Fitting a nanobody to a helical face of a DUF3717 protein

The site on this target, a DUF3717 domain-containing protein, sets nonpolar side chains among charged ones on a mostly helical surface. A binder has to cover the greasy parts while leaving each nearby charge either a polar partner or access to water.

Target sequence: MNQPDSSAPVPPDAVSIAEIEAAINVWRNRSPAPTGPDELLVLCAEARVLADVYGVMIVSCSTSVPRSSLTATQAAALLGART

Starting nanobody (VHH): AVQLQASGGGFVQPGGSLRLSCAASGFTFSDFSMGWFRQAPGKEREFVSYISGFGGGAYYEDSVKGRFTISRDNSKNTVYLQMNSLRAEDTATYYCAAVYFDLRTLRVTIYWGQGTQVTVSS

Computed backbone of the complex, before any changes:
């Protein structure tokens, strides 16, 4: 299964910070809405594990991370946000 | 209040080792991610290493991979940085940090400790 064209783009295996933010927002939107103006947002486990990826990107000034650097839990949360 | 106390710095020859410790108080340690940063004179503070509080792994700046190891002991509210094969360019003030992510605003807040000096010189 070899590519005949050596100039063909290599598919990215990185996850962008925008992709992580979008996934966090999907999981937040699946949580019950606050019933009052000051009611605390209840975090689901998926949003929490993705928040850790987001945090590391911010502190390291990275706009993407290798997909292979995600834990199984983080990868499942990211995939679940798409489905 | 968040309190972070870094220690373990000192003078060491090239090729030597040091182990930094950072004791934390004033927050639920197991719910926070922790990091090490460094700043050399005349340079901006740079990321060194990060360890997840939520079952994620450890992360390293490329220049320290294979030489530095971050770990944490939640029973002692302490994060460690084992620094091996030290080089002159590792000379810096090293800072421990606690990282808070506010899911309402998507802001990351970094709480800084006092620095500890690491000097690598022959």
């Amino acid at each position: 299964m070899n590519q005949p064209d050596s100039s063909a783009p290599v598919p990215p295996d990185a996850v962008s910070i925008a992709e992580i933010e979008a996934a966090i927002n999907v999981w937040r939107n699946r949580s019950p809405a606050p019933t009052g103006p000051d009611e605390l947002l209840v975090l689901c486990a998926e949003a929490r594990v993705l928040a850790d990826v987001y945090g590391v990107m911010i502190v390291s000034c990275s706009t993407s991370v290798p997909r292979s650097s995600l834990t199984a839990t983080q990868a499942a949360a990211l995939l679940g946000a798409r489905t | 209040a968040v309190q972070l106390q870094a220690s373990g710095g000192g003078f060491v020859q090239p090729g030597g080792s040091l182990r930094l410790s950072c004791a934390a108080s004033g927050f639920t340690f197991s719910d926070f991610s922790m990091g090490w940063f460094r700043q050399a004179p005349g340079k901006e503070r740079e990321f060194v290493s990060y360890i997840s509080g939520f079952g994620g792994g450890a992360y390293y700046e490329d220049s320290v991979k294979g030489r530095f190891t971050i770990s944490r002991d939640n029973s002692k509210n302490t994060v460690y940085l084992q620094m091996n094969s030290l080089r002159a360019e590792d000379t810096a003030t090293y800072y421990c940090a606690a990282v808070y992510f506010d899911l309402r605003t998507l802001r990351v807040t970094i709480y800084w400790g006092q620095g500890t000096q690491v000097t690598v010189s022959s």

All structures and binding effects described here are computed estimates that only experiments could confirm. Each round mutates the reference, meaning the best design so far, and is compared with it.

Round 1. Y50F removes the hydroxyl from a CDR2 tyrosine that lies against target G55, V56 and V59. Predicted binding is about the same, and the reference stays. The phenylalanine touches target D52 and V56, suggesting that the hydroxyl is dispensable.

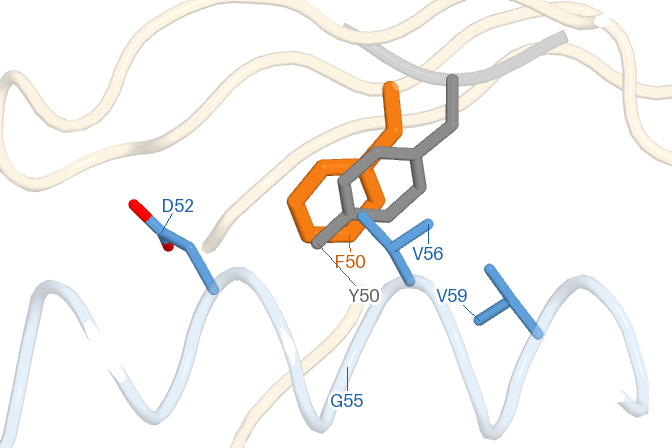
Y50F, with the old side chain in gray, the new one in orange, and target D52, G55, V56 and V59 in blue. Only one of the repeated predictions is pictured each time, with dashes for its possible hydrogen bonds; the discussion ignores those that don't recur across predictions.

Round 2. Y59R puts a positive charge in place of a CDR2 ring resting on target V56. The modelled interface holds steady, so tyrosine remains. Arginine also reaches V56, perhaps using its hydrocarbon stem as a substitute for the ring.

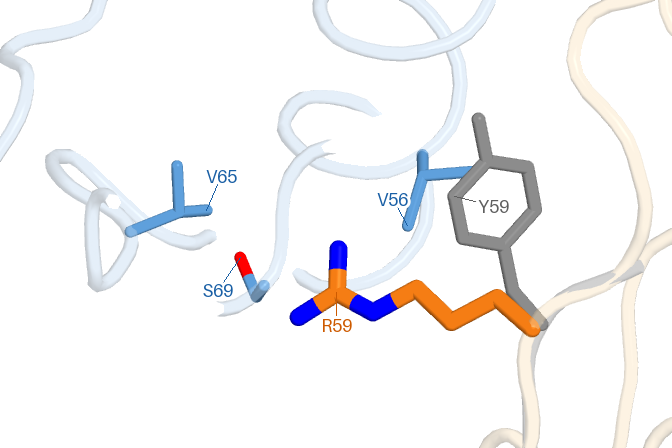
Y59R near target V56, V65 and S69, with the old binder laid onto the new pose.

Round 3. In CDR3, R104W replaces an arginine that only grazes target R28 and L41. The model finds little difference, and the mutation is set aside. Tryptophan meets target R28 and A33, and its backbone hydrogen-bonds to R28. Why these additions bring no gain is unclear.

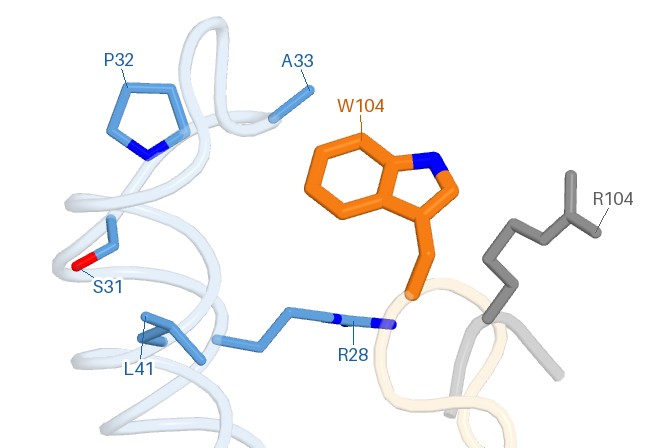
R104W with target R28, S31, P32, A33 and L41.

Round 4. L106Q places an amide where a CDR3 leucine brushes target I24, N25, R28 and Y54. Binding is predicted to be much the same, so leucine stays. Glutamine settles against I24 and R28, a mixed patch that apparently tolerates polarity.

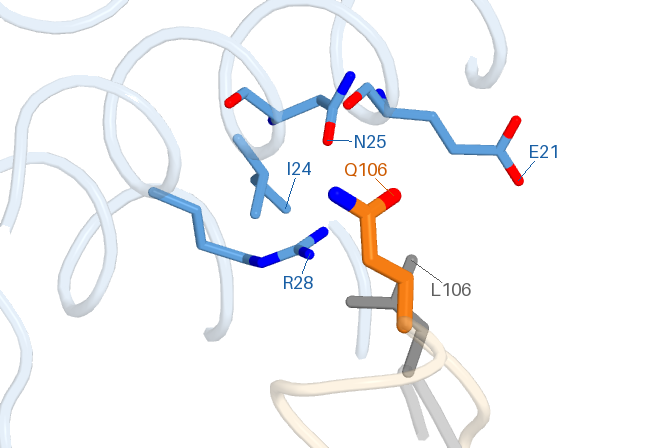
L106Q beside target E21, I24, N25 and R28.

Round 5. G55Y in CDR2 comes with L106Q and V108I in CDR3. Binder G55 has no steady partner, L106 skims the patch around target I24, and V108 rests on target Y54 and I58. The modelled interface is comparable, and none is kept. Tyrosine reaches target V49, glutamine makes only glancing contact, and isoleucine retains valine's partners. Individual effects could be small or could cancel.

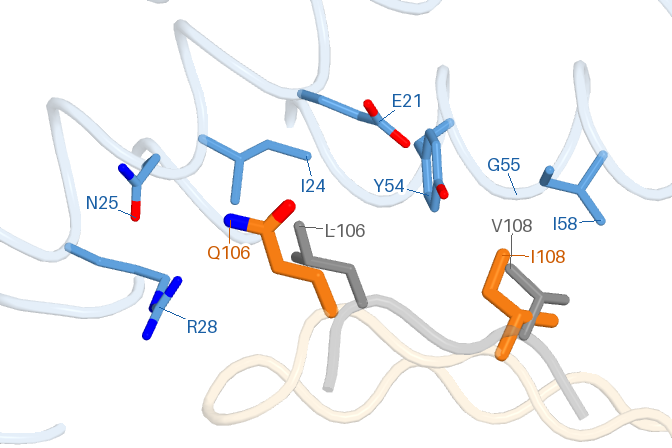
L106Q and V108I with target E21, I24, N25, R28, Y54, G55 and I58.

Round 6. F101L exchanges a CDR3 ring, lodged against target I24, A51 and Y54, for a smaller branched side chain. The modelled interface improves, and this variant becomes the reference. Leucine keeps A51 and Y54, while binder L106 now meets I24. Less bulk may let the loop settle more comfortably.

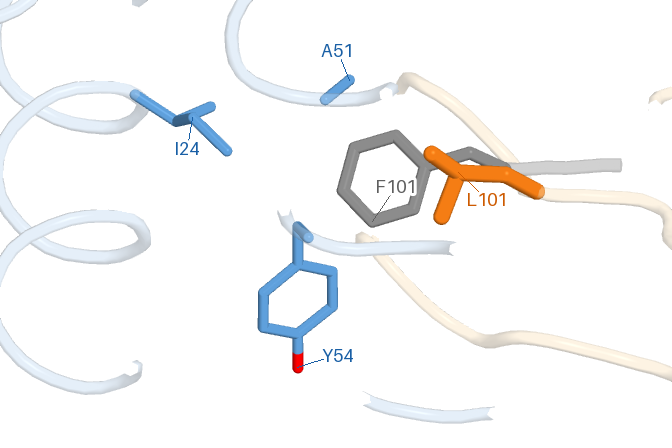
F101L among target I24, A51 and Y54.

Round 7. F54L makes the same exchange in CDR2, where the reference's ring touches target D52. Predicted binding hardly moves, and phenylalanine stays. Leucine only skims target R48 and D52, and binder L103 loses target L43, so these contacts seem to matter little here.

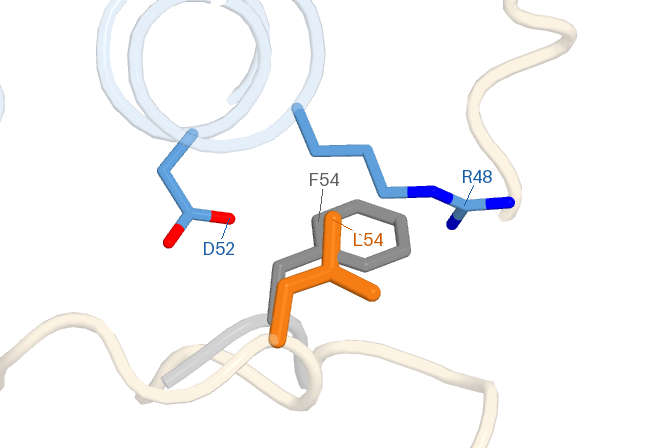
F54L near target R48 and D52.

Round 8. F54W, G56A and L106F enlarge side chains in CDR2 and CDR3. Binder F54 touches target D52, G56 grazes target D52 and Q74, and L106 lies on target E21, I24 and Y54. By the model, the combination is more likely to bind, and all three enter the reference. Tryptophan covers target L43 and R48, while alanine has no steady partner. F106 adds target N25 and a backbone hydrogen bond to Y54. Elsewhere, binder L103 gains target A51, binder R104 loses its backbone bond to target R28, and binder I110 leaves target V59. Broader packing may explain the gain, but this round cannot credit any one mutation.

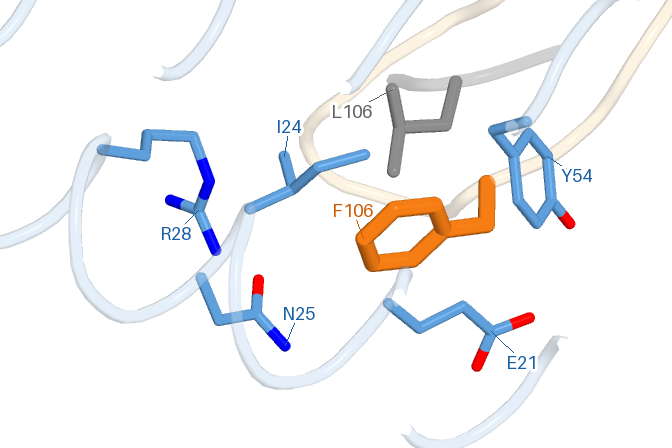
L106F with target E21, I24, N25, R28 and Y54.

Round 9. W54I removes the large CDR2 ring from target L43 and R48. The prediction is essentially unchanged, as is the reference. Isoleucine keeps only R48, which suggests that tryptophan's full surface is unnecessary.

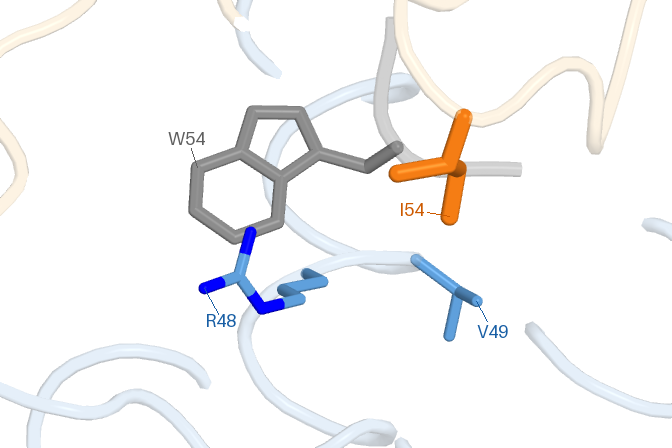
W54I near target R48 and V49, with the old binder laid onto the new pose.

Round 10. Y50L substitutes a branched chain for the CDR2 ring spanning target G55, V56 and V59. The mutation is predicted to impair binding and is dropped. Leucine reaches only V56. Since phenylalanine is tolerated, the useful feature is probably a flat ring, which can lie close to a helix where glycine leaves room.

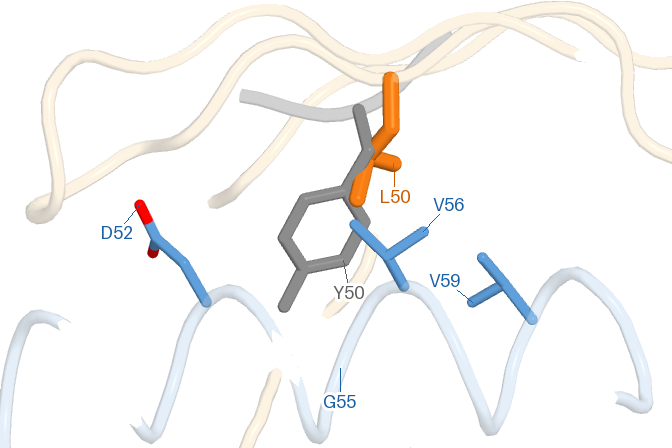
Y50L against target D52, G55, V56 and V59.

Round 11. L103V shortens a CDR3 side chain touching target I24, L43 and A51. The model rates binding about as likely as before, and leucine stays. Valine keeps I24 and L43 and trades A51 for target R28, apparently an even exchange.

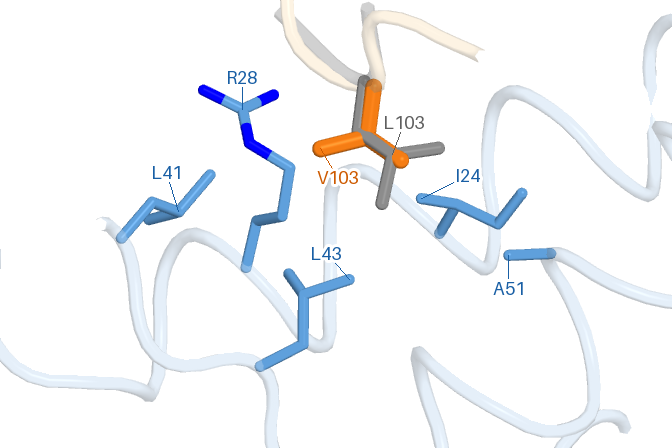
L103V among target I24, R28, L41, L43 and A51.

Round 12. V99I adds a carbon to a CDR3 residue resting on target V59. Predicted binding improves, so isoleucine joins the reference. Its partner is still V59. It may fill the space more snugly, though the contacts alone do not explain the gain.

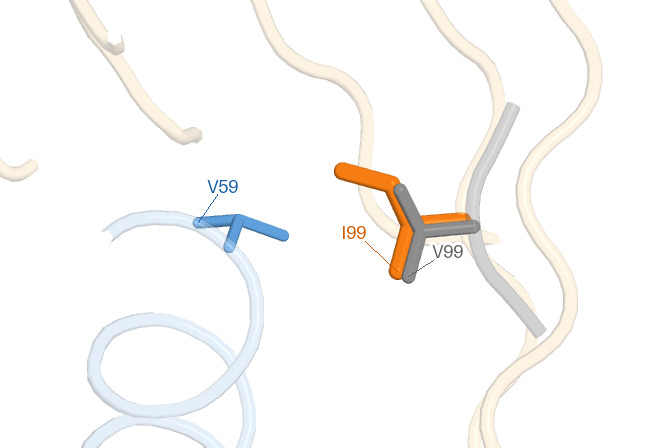
V99I beside target V59.

Round 13. W54F reduces the CDR2 ring, which currently leans on target R48. With no appreciable change in the modelled interface, tryptophan remains. Phenylalanine touches target R48 and A51 and makes a backbone hydrogen bond to R48, but binder L103 loses its backbone bond to target R28. These changes may offset each other.

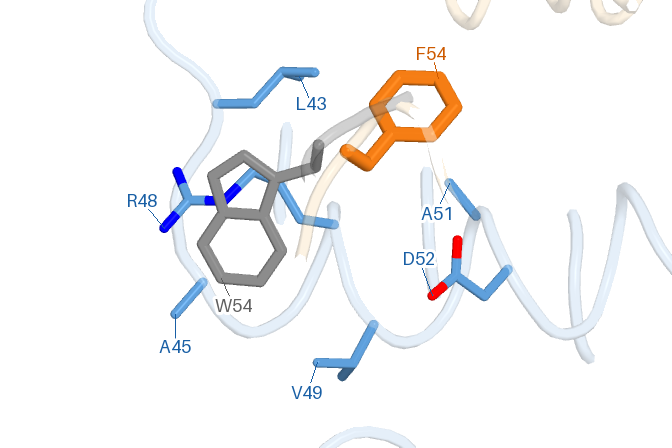
W54F with target L43, A45, R48, V49, A51 and D52.

Round 14. L101I moves the branch point of the CDR3 side chain next to target A51 and Y54. The predicted effect is neutral, and leucine is retained. Isoleucine keeps only Y54, so modest size may matter more here than exact shape.

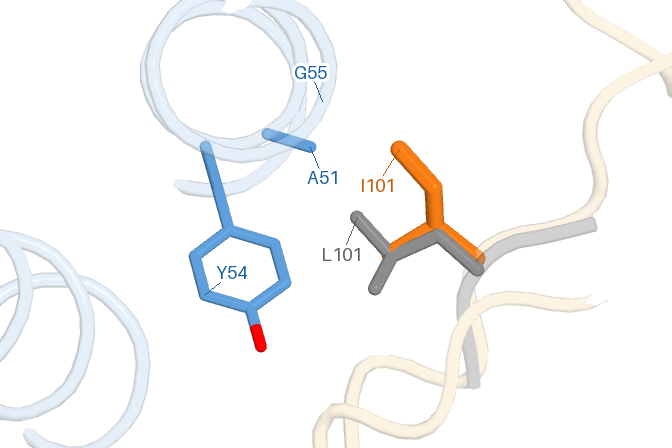
L101I near target A51, Y54 and G55.

Round 15. G55T gives a side chain to a CDR2 glycine that has no lasting target contact. The variant is more likely to bind, by the model, and becomes the reference. Threonine nestles against target R48, V49 and D52 and hydrogen-bonds to D52, although binder L101 loses target A51. A methyl and a hydroxyl close to the backbone plausibly suit this mixed patch, whereas the longer tyrosine in round 5 reaches only V49.

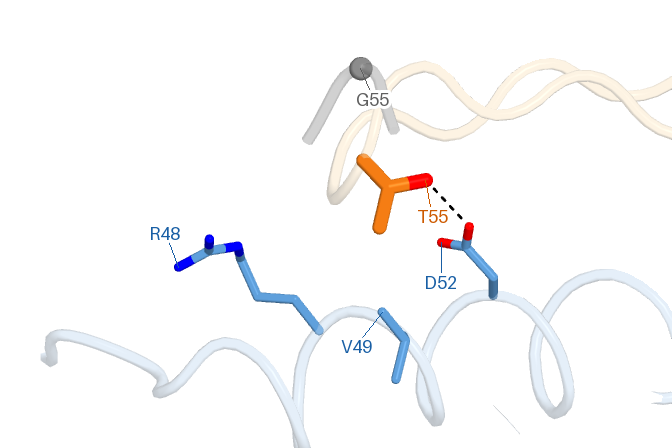
G55T with target R48, V49 and D52.

Round 16. F106V shrinks the CDR3 residue covering target E21, I24, N25 and Y54. The modelled interface deteriorates, so phenylalanine stays. Valine loses N25, and binder W54, T55 and L103 lose target L43, R48 and I24, respectively. Binder L101 regains target A51, and binder R104 gains target L41 and a backbone bond to R28, without making up the difference. Valine may be too short to span this patch.

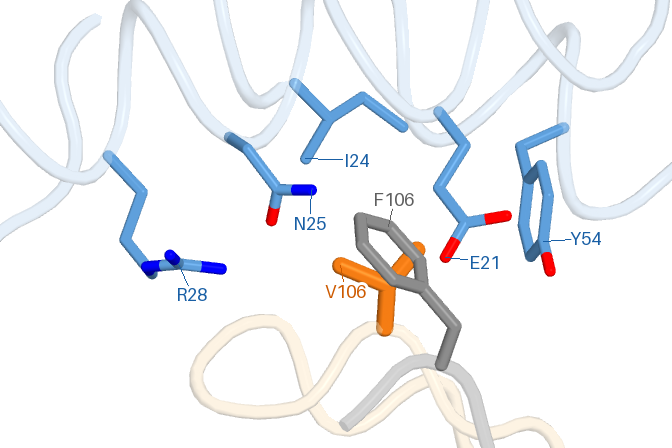
F106V beside target E21, I24, N25, R28 and Y54.

Round 17. W54F is now made next to binder T55, with the tryptophan lying on target L43, R48 and A51. The mutation is predicted to improve binding and is kept. Phenylalanine preserves those contacts and adds a backbone hydrogen bond to R48. Unlike in round 13, binder L103 keeps its bond to target R28, which may explain why the same mutation fares differently.

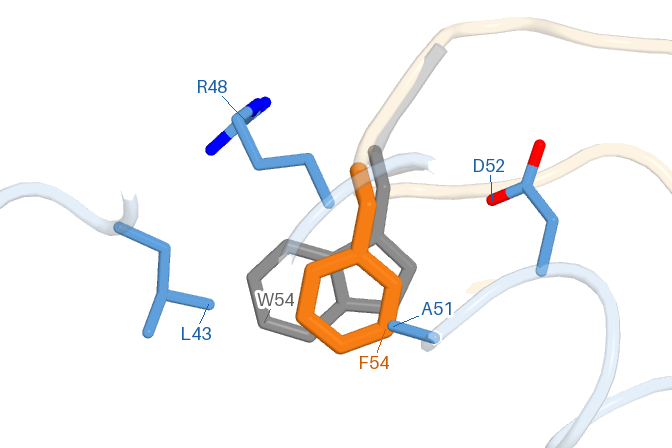
W54F among target L43, R48, A51 and D52.

The round 17 variant is the best of the series. The model is confident of its interface and rates it far more likely to bind than the start. It carries G55T, G56A, V99I, F101L and L106F, with position 54 back at phenylalanine.

Final sequence: AVQLQASGGGFVQPGGSLRLSCAASGFTFSDFSMGWFRQAPGKEREFVSYISGFTAGAYYEDSVKGRFTISRDNSKNTVYLQMNSLRAEDTATYYCAAIYLDLRTFRVTIYWGQGTQVTVSS

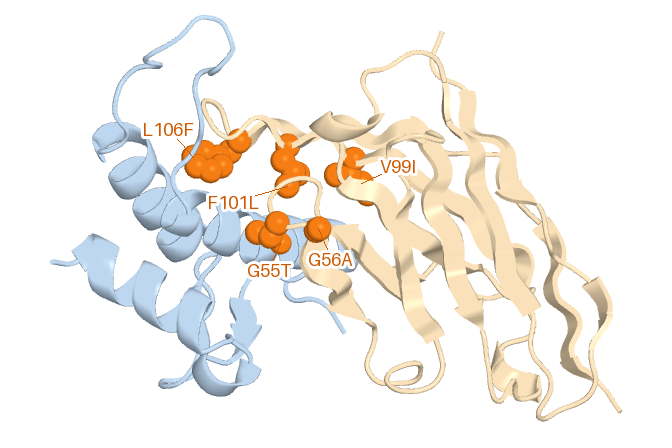
The final complex, with the target in pale blue, the binder in pale orange, and side chains that differ from the start as orange spheres.

The predictions favor a nonpolar cover over target V59, supplied by binder F37 and F47 in the framework together with Y50 and I99. Position 50 appears to need an aromatic ring, and isoleucine is preferred to valine at 99. Further along CDR3, the model favors a medium aliphatic side chain at 101 and phenylalanine at 106, across target E21, I24, N25 and Y54, while binder V108 covers target I58.

The target's charges call for polar partners. In the final model, binder S52, T55 and Y59 hydrogen-bond to target D52, and binder F54 and L103 make backbone bonds to target R48 and R28, respectively. Threonine is favored at 55, with phenylalanine preferred to tryptophan beside it.

The choices to avoid, by these predictions, are leucine at binder position 50, valine at 106 and phenylalanine at 101. Extra contacts alone, as with R104W, are no assurance of better predicted binding.